Reading a Helical Minibinder Against the Ribosomal Protein uL23

The target is the large ribosomal subunit protein uL23 from Mycobacterium tuberculosis, and the binder is a 71-residue minibinder.

Target, uL23: MATLADPRDIILAPVISEKSYGLLDDNVYTFLVRPDSNKTQIKIAVEKIFAVKVASVNTANRQGKRKRTRTGYGKRKSTKRAIVTLAPGSRPIDLFGAPA
Starting binder: HHHGESEEERRMRVARVLMNYISDYYAHRNELDAIEAAGDDSRRGRRRMRYARRMMRRIRREAMRYRRENQ

Modelled complex:
Amino acid sequence: MATLADPRDIILAPVISEKSYGLLDDNVYTFLVRPDSNKTQIKIAVEKIFAVKVASVNTANRQGKRKRTRTGYGKRKSTKRAIVTLAPGSRPIDLFGAPA
Amino acid sequence: HHHGESEEERRMRVARVLMNYISDYYAHRNELDAIEAAGDDSRRGRRRMRYARRMMRRIRREAMRYRRENQ
Repeated sequence: MATLADPRDIILAPVISEKSYGLLDDNVYTFLVRPDSNKTQIKIAVEKIFAVKVASVNTANRQGKRKRTRTGYGKRKSTKRAIVTLAPGSRPIDLFGAPA
Repeated sequence: HHHGESEEERRMRVARVLMNYISDYYAHRNELDAIEAAGDDSRRGRRRMRYARRMMRRIRREAMRYRRENQ
């Protein structure tokens, strides 16, 4: 069982959107993650990178915009998002553009 | 302006660069926290803490500039 993936290979990018901005004050953060990752891998990765305590992880698959070409579709457009809630009292994660 | 990449590819590239800044920032913050937890108040420890704090400020500033310039 391969449970020790490099955290930087799992957490690909922050998601900064109007909706995710509204959750930052609640210590809820959204990340793009590897599509083949699971909640436990995501939790461990976030805790290692940011030195925070994660209370929960929820994932959602996102269907990317399909390319007009007849090949290379789907697989390259599939994304997974992780909605990560930090434990009470955890230090916030600074994504360098959080709301005031 | 960037090599004919799609808007989706551009947004992904920008997000990955921001993640690199964030990861580097937290590497320094984690180092700072480790020095504080060890109780190292030596001259070397204080110097390492000052360096980490300076790097954190610089990285945050550069990341915010990058974000503004790219969206």

Every structure and every binding outcome described here is computed, and none has been measured.

The site on the target is a greasy groove with charged residues around it. Target residues L12, A13, P14, F31 and L32 lie on strands, I49 and F50 on a helix, and I93, L95 and F96 on a loop. The charges nearby are R8, R91 and D94. The binder lays two helices against this surface. In the starting model, helix 1 supplies most of the contacts: M19 sits among I11, L12, A13, P14, I49 and F50, while I22 and Y25 meet F96. N30 H-bonds through its side chain to the backbone of I49, and D33 forms a salt bridge with R91. Helix 2 adds R60, A63, M64 and R67, all gathered around F96 and its neighbors.

In each trial, mutations are made in the parent, the best design so far. They are carried forward only if the new design ranks better than the parent.

Trial 1. Problem: What happens when the parent takes M19I, in the middle of helix 1, together with R67W, on helix 2? Solution: The pair ranks far worse, and the parent stays. M19 fills a pocket of six target residues, and R67 H-bonds to the backbone of F96 and rests on G97. With both changed, the model no longer settles on a trustworthy placement, so there are no new contacts to interpret. Isoleucine is shorter than methionine and may fill the pocket less well, but R67W changes at the same time and the blame can't be divided.

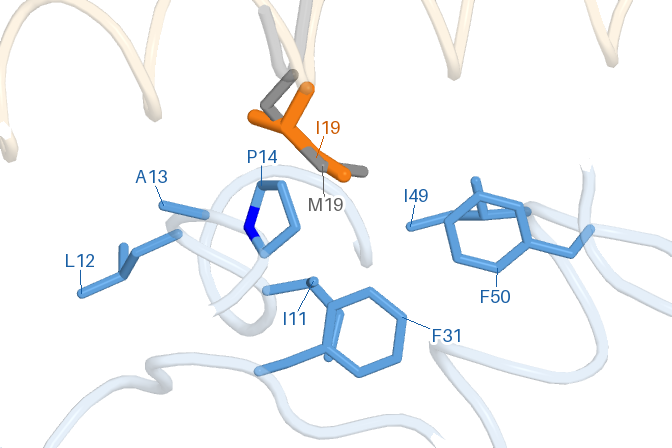
Close-up of M19I, with the old side chain gray, the new one orange and target residues blue, among them L12, P14, I49 and F50. In every panel, a dashed line is a polar contact in that particular model; the discussion ignores those that don't recur across predictions.

Trial 2. Problem: How does the parent respond to N30M, toward the end of helix 1, combined with R67H on helix 2? Solution: It ranks worse, so neither mutation is kept. N30 gives up its H-bond to the backbone of I49, and M30 leans on target A51 instead. H67 still touches G97 but loses the H-bond to the backbone of F96. M19, itself unchanged, also loses its contact with L12. Methionine's side chain can't replace the polar contact asparagine made, which probably contributes, though the two mutations are not separated here.

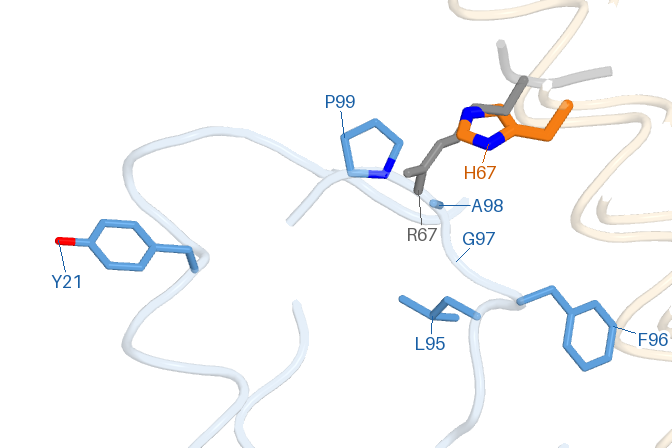
Close-up of R67H, with target residues F96 and G97 among those drawn.

Trial 3. Problem: Does Y21L, on helix 1, matter when made alone? Solution: Hardly; the design ranks level with the parent, which is retained. Y21 has only a marginal contact with target F96, and L21 has no lasting contact with the target at all. A side chain that does so little at the interface likely has little to lose.

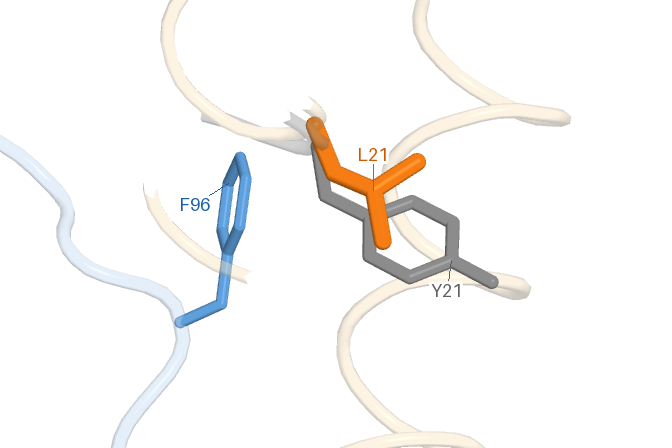
Close-up of Y21L, with target residue F96 drawn.

Trial 4. Problem: N30Q keeps the same amide group on a longer side chain. Is that a fair exchange? Solution: No, the design ranks worse and the parent is unchanged. The H-bonds don't explain it, because Q30 still reaches the backbone of I49 and adds the backbone of K48. The visible cost lies elsewhere, where M19 loses its packing on L12. Perhaps the longer side chain fits less comfortably here, but the contacts alone don't settle the matter.

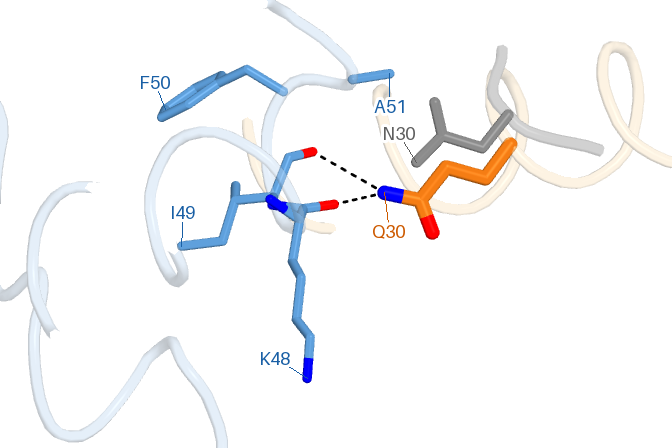
Close-up of N30Q, with target residues K48, I49, F50 and A51 drawn.

Trial 5. Problem: What if M19G and N30F are made together on helix 1? Solution: The design ranks far worse, and the parent holds its place. The parent has a methionine buried against six target residues and an asparagine H-bonded to the backbone of I49. After the change, the predicted complex is too uncertain for any contact to be read. Glycine has no side chain to fill the pocket, a likely source of trouble, but N30F could share the responsibility.

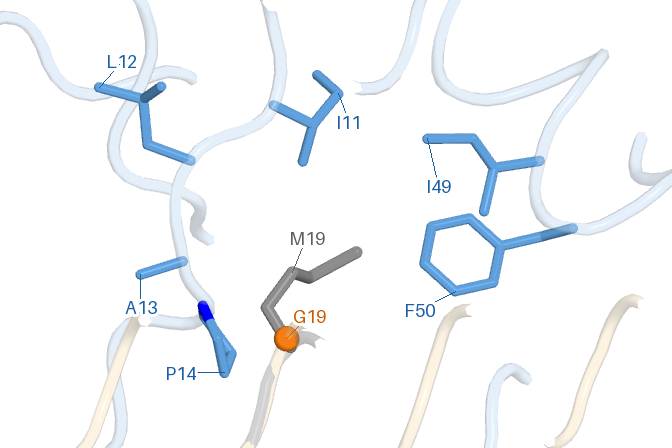
Close-up of M19G, the variant laid onto the earlier design's pose, with target residues including L12, P14 and F50.

Trial 6. Problem: M19F brings an aromatic ring to the pocket, and Y26H swaps another ring for a smaller one. What do they do together? Solution: They leave the ranking about where it was, so the parent is kept. F19 holds I11, L12, A13, P14 and F50, trading I49 for F31. H26 still touches F50 and H-bonds to the backbone of D94, with added contact to I93 and D94. R29 gains an H-bond to the backbone of P92, while R67 loses G97. Both rings appear to be tolerated as a pair, but one could be helping while the other hurts.

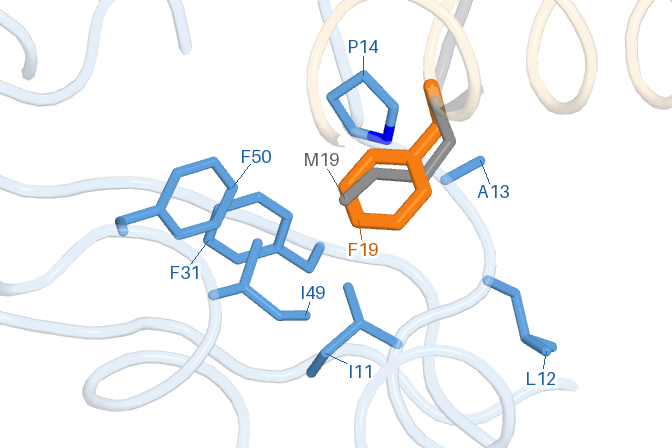
Close-up of M19F, with target residues including L12, F31, I49 and F50.

Trial 7. Problem: How much rides on R60, on helix 2, if R60N is the only mutation? Solution: Enough that the design ranks lower, and the parent remains. R60 forms a salt bridge with target D94 and lies against F96. N60 has no charge to offer D94 and only grazes F96. The shorter side chain probably gives up too much contact with that ring.

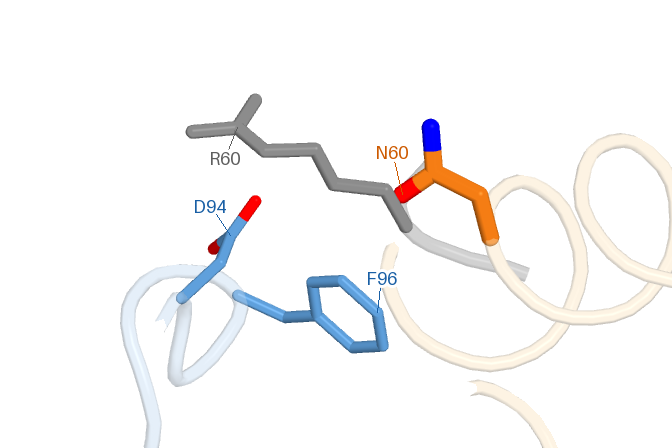
Close-up of R60N, with target residues D94 and F96 drawn.

Trial 8. Problem: Can helix 2 carry two large aromatics, R60W and A63F, over the same part of the target? Solution: Not in this model: the design ranks far worse and the parent is untouched. Beforehand, R60 pairs with D94 and covers F96, and the small A63 also sits against F96. Afterward the model gives no dependable arrangement. Two bulky side chains may crowd the space around F96, though which one matters more is not shown.

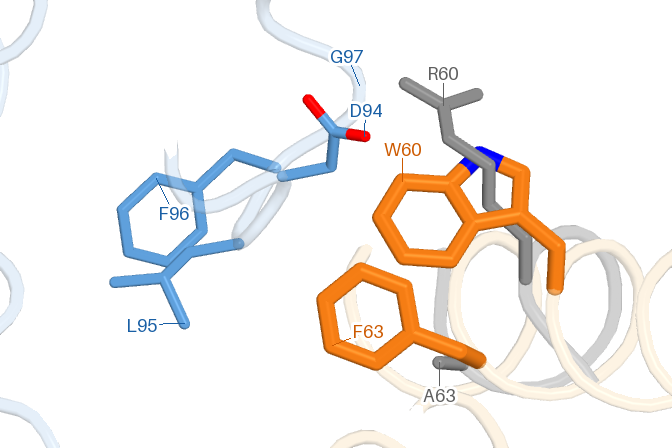
Close-up of R60W and A63F, with target residues D94, L95, F96 and G97 drawn.

Trial 9. Problem: Helix 1 now receives S23V and Y25W. What does this pair do to the parent? Solution: It ranks better, and both mutations are carried forward. S23 had only a faint contact with I49, whereas V23 packs against both R8 and I49. W25 continues to cover F96, as Y25 did. M19 shifts a little, gaining F31 and losing I11. The added nonpolar surface probably helps, but the pair was never split, so neither mutation can claim the gain. The parent now has V23 and W25.

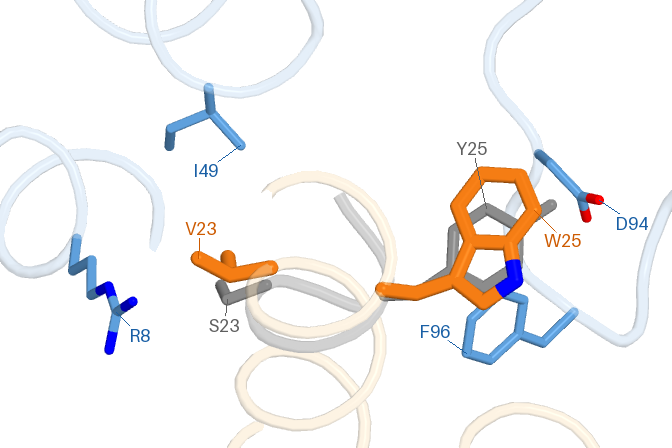
Close-up of S23V and Y25W, with target residues R8, I49, D94 and F96 drawn.

Trial 10. Problem: In the new parent, what follows from D24N together with N30Q, both on helix 1? Solution: The design ranks worse, and neither mutation is kept. D24 forms a salt bridge with target R8; the uncharged N24 makes no stable contact. Q30 again H-bonds to the backbone of K48 and I49. Losing the charge opposite R8 is a plausible cost, but N30Q also ranked worse by itself in the earlier parent, so D24N can't be held solely responsible.

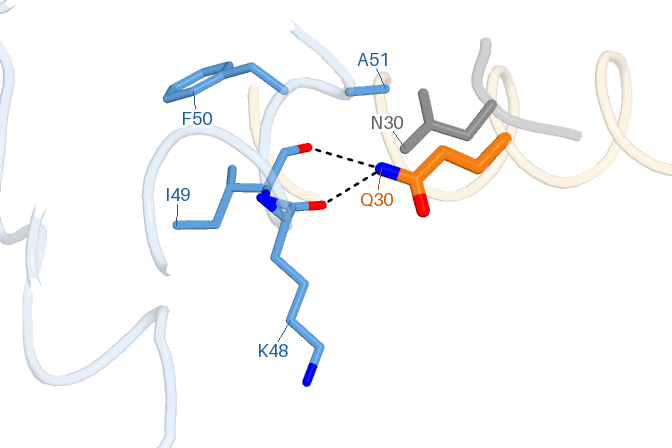
Close-up of N30Q, with target residues K48, I49, F50 and A51 drawn.

Trial 11. Problem: What becomes of the parent when I22P, within helix 1, is joined by R60Y on helix 2? Solution: It ranks far worse, and the parent stands. I22 normally packs on L95 and F96, and R60 holds D94 and F96. The changed design has no reliable predicted pose. Proline tends to disrupt a helix when placed inside one, so I22P is the natural suspect, yet the trial doesn't test R60Y apart from it.

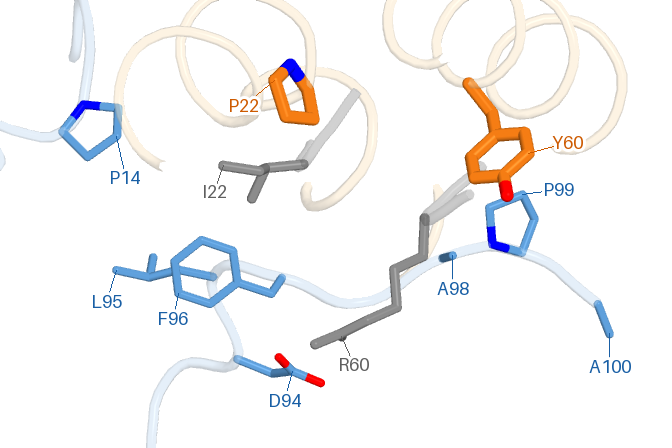
Close-up of I22P and R60Y, with target residues including D94, L95 and F96.

Trial 12. Problem: R29M removes a positive charge from helix 1, and R67T removes one from helix 2. Do these changes matter? Solution: Not measurably in the ranking, which stays about even, so the parent is retained. R29 sits near target R91, an unfavorable pairing of like charges, and M29 only brushes that residue. T67 loses the H-bond to the backbone of F96 and finds no firm contact. L18 gains contact with F96. Relief of like charge may offset the lost H-bond, but that remains a guess.

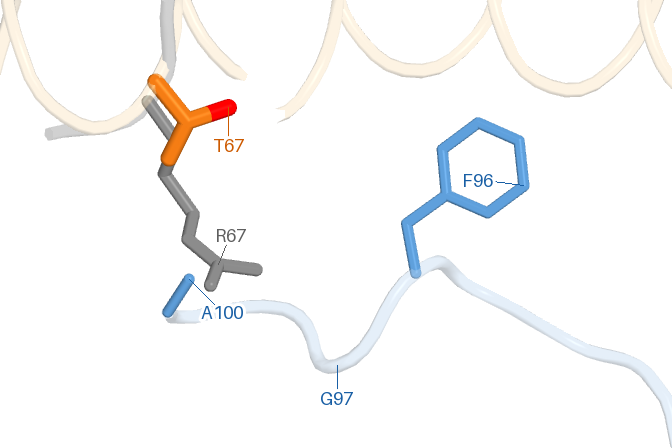
Close-up of R67T, with target residues F96, G97 and A100 drawn.

Trial 13. Problem: Y26N trims a large aromatic on helix 1 to a small amide. What does the parent lose? Solution: Little overall, since the design ranks about the same; the parent is kept. N26 still touches F50, but the H-bond to the backbone of D94 disappears. Meanwhile M19 picks up I11 and F50. Those extra contacts may make up for what is lost at position 26.

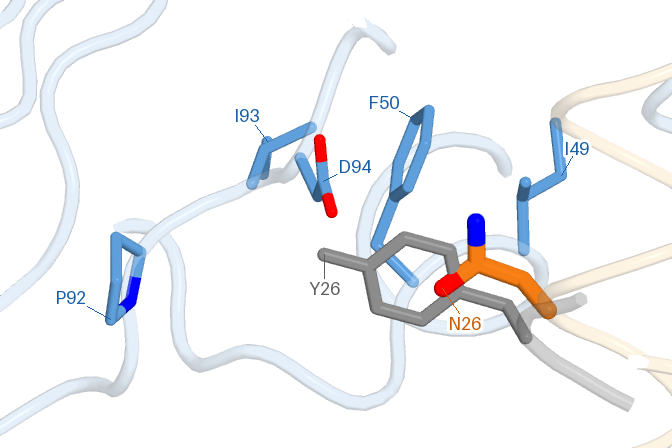
Close-up of Y26N, with target residues I49, F50, P92, I93 and D94 drawn.

Trial 14. Problem: What do I22D and D24P do as a pair on helix 1? Solution: They rank worse, and the parent remains as it was. D22 actually keeps L95 and F96 and adds an H-bond to the backbone of F96. P24, however, has no charge for R8, and the former salt bridge is gone. L18 and Y21 gain F96, while M19 loses L12 and R60 loses its salt bridge with D94. The lost charge pairs likely outweigh the gains, though the two mutations can't be judged separately.

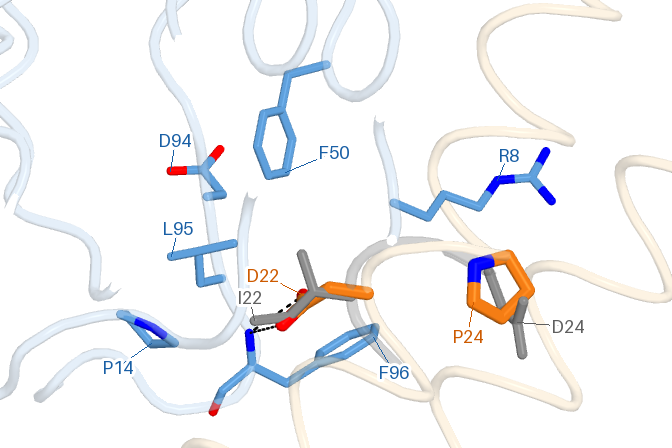
Close-up of I22D and D24P, with target residues including R8, D94, L95 and F96.

Trial 15. Problem: Suppose Y26E is the only mutation. Can position 26 accept a negative charge? Solution: Poorly, for the design ranks far worse and the parent is unchanged. E26 still touches F50 but loses the H-bond to the backbone of D94. M19 gains I11 and gives up F31, and N30 loses its H-bond to the backbone of I49. Y26N lost the D94 H-bond too without dropping in rank, so that loss is not enough to explain this result. A negative charge near the acidic D94 is the likelier problem.

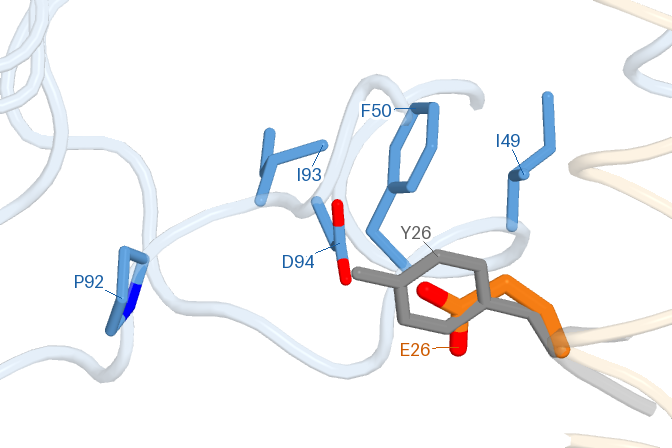
Close-up of Y26E, with target residues I49, F50, P92, I93 and D94 drawn.

Trial 16. Problem: What happens with W25E and N30L, which put a charge where a ring was and a greasy side chain where an amide was? Solution: The design ranks far worse, and the parent keeps W25 and N30. W25 packs on F96, and N30 H-bonds to the backbone of I49. No well-defined pose comes out for the changed design. Glutamate is a poor substitute for an aromatic facing F96, and leucine can't form the H-bond; either could be at fault.

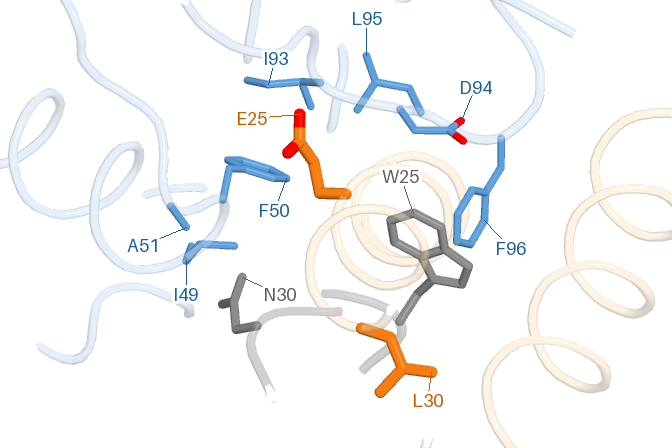
Close-up of N30L and W25E, the variant laid onto the earlier design's pose, with target residues including I49, F50 and F96.

Trial 17. Problem: Do E8D and R16M, in the first half of helix 1, improve the parent? Solution: No, the design ranks worse, and both are set aside. Position 8 has no firm contact with the target before or after. R16 packs on target L12, whereas M16 meets target I16, because the whole binder now sits differently. With the pose altered, the contacts can't tell us which mutation is responsible.

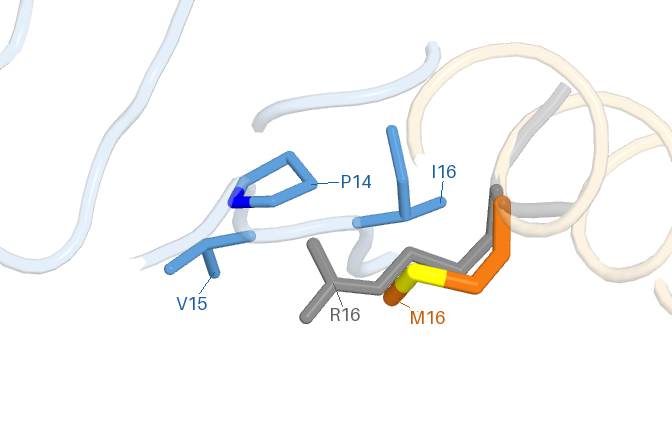
Close-up of R16M, the old binder laid onto the new pose, with target residues P14, V15 and I16 drawn.

Trial 18. Problem: M19F returns, this time alone and in the parent with V23 and W25. How does it do? Solution: It ranks better and is carried forward. In this parent, M19 touches L12, A13, P14 and F31. F19 keeps all four and also reaches I11 and F50. An aromatic ring probably covers this greasy pocket more fully. The parent now has F19, V23 and W25.

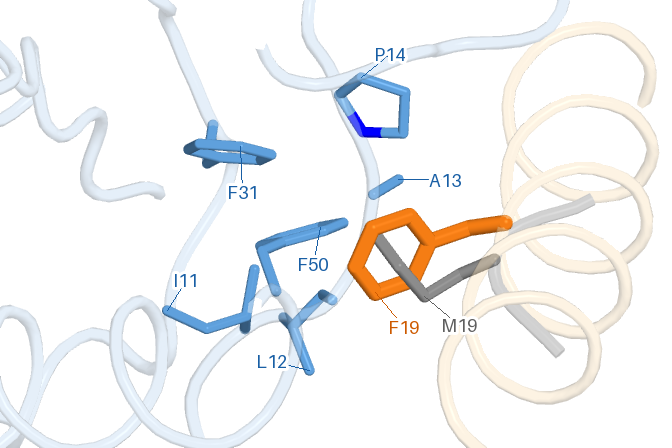
Close-up of M19F, with target residues I11, L12, A13, P14, F31 and F50 drawn.

Trial 19. Problem: S6D sits near the start of helix 1, and R60Y on helix 2. What do they do together? Solution: The design ranks higher than its parent, and both mutations are kept. Position 6 has no steady contact with the target in either version. Y60 gives up the salt bridge with D94 but still packs on F96. Aromatic contact with F96 may make up for the lost charge, yet S6D was not tested separately, so its share is unknown.

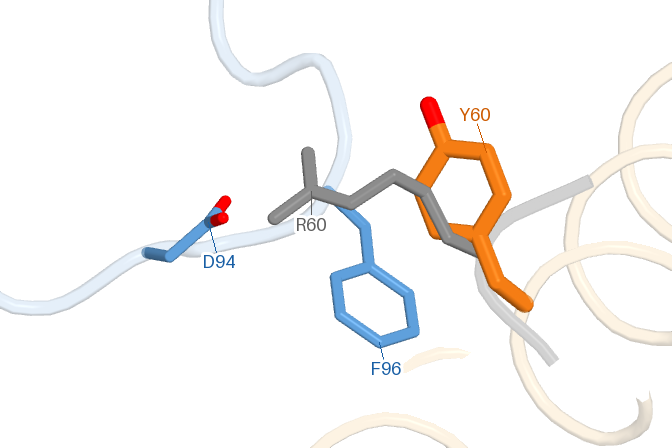
Close-up of R60Y, with target residues D94 and F96 drawn.

The last design is the overall best, and it ranks far better than the starting one. It carries S6D, M19F, S23V, Y25W and R60Y, and its interface is predicted with confidence.

Final binder: HHHGEDEEERRMRVARVLFNYIVDWYAHRNELDAIEAAGDDSRRGRRRMRYARRMMRRIYREAMRYRRENQ

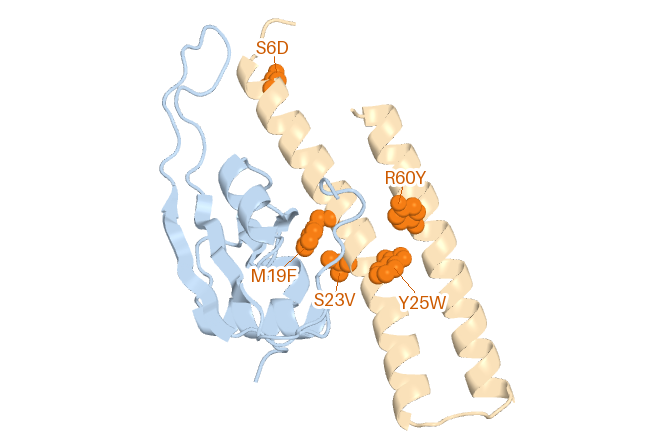
The whole final complex, target pale blue and binder pale orange, with the side chains that differ from the start shown as orange spheres.

What does this target want from a binder? The predictions favor a broad nonpolar side chain at position 19, over the pocket formed by I11, L12, A13, P14, F31 and F50. Phenylalanine is the best supported choice there, while the designs with isoleucine or glycine ranked far worse, each alongside a second mutation.

Around F96, the predictions favor an aromatic at position 25 and a nonpolar residue at 22. Tyrosine at 60 is promising, but its benefit was seen only together with S6D. Asparagine at 60 ranked worse alone. Valine at 23, against R8 and I49, also comes from a winning pair.

Position 30 is best left as asparagine: every design that changed it ranked worse, including glutamine tested alone. An acidic residue at 24 suits R8, and D33 pairs with R91, though 24 was changed only in pairs and 33 never. Position 26 accepts asparagine, and histidine in a pair, but the predictions speak strongly against glutamate beside D94. Positions 21 and 67 look more forgiving, with 67 less certain.

Above all, the predictions advise against proline inside helix 1, small side chains in the main pocket, and negative charge facing F96 or D94. A new H-bond is no guarantee of a better rank, as Q30 shows.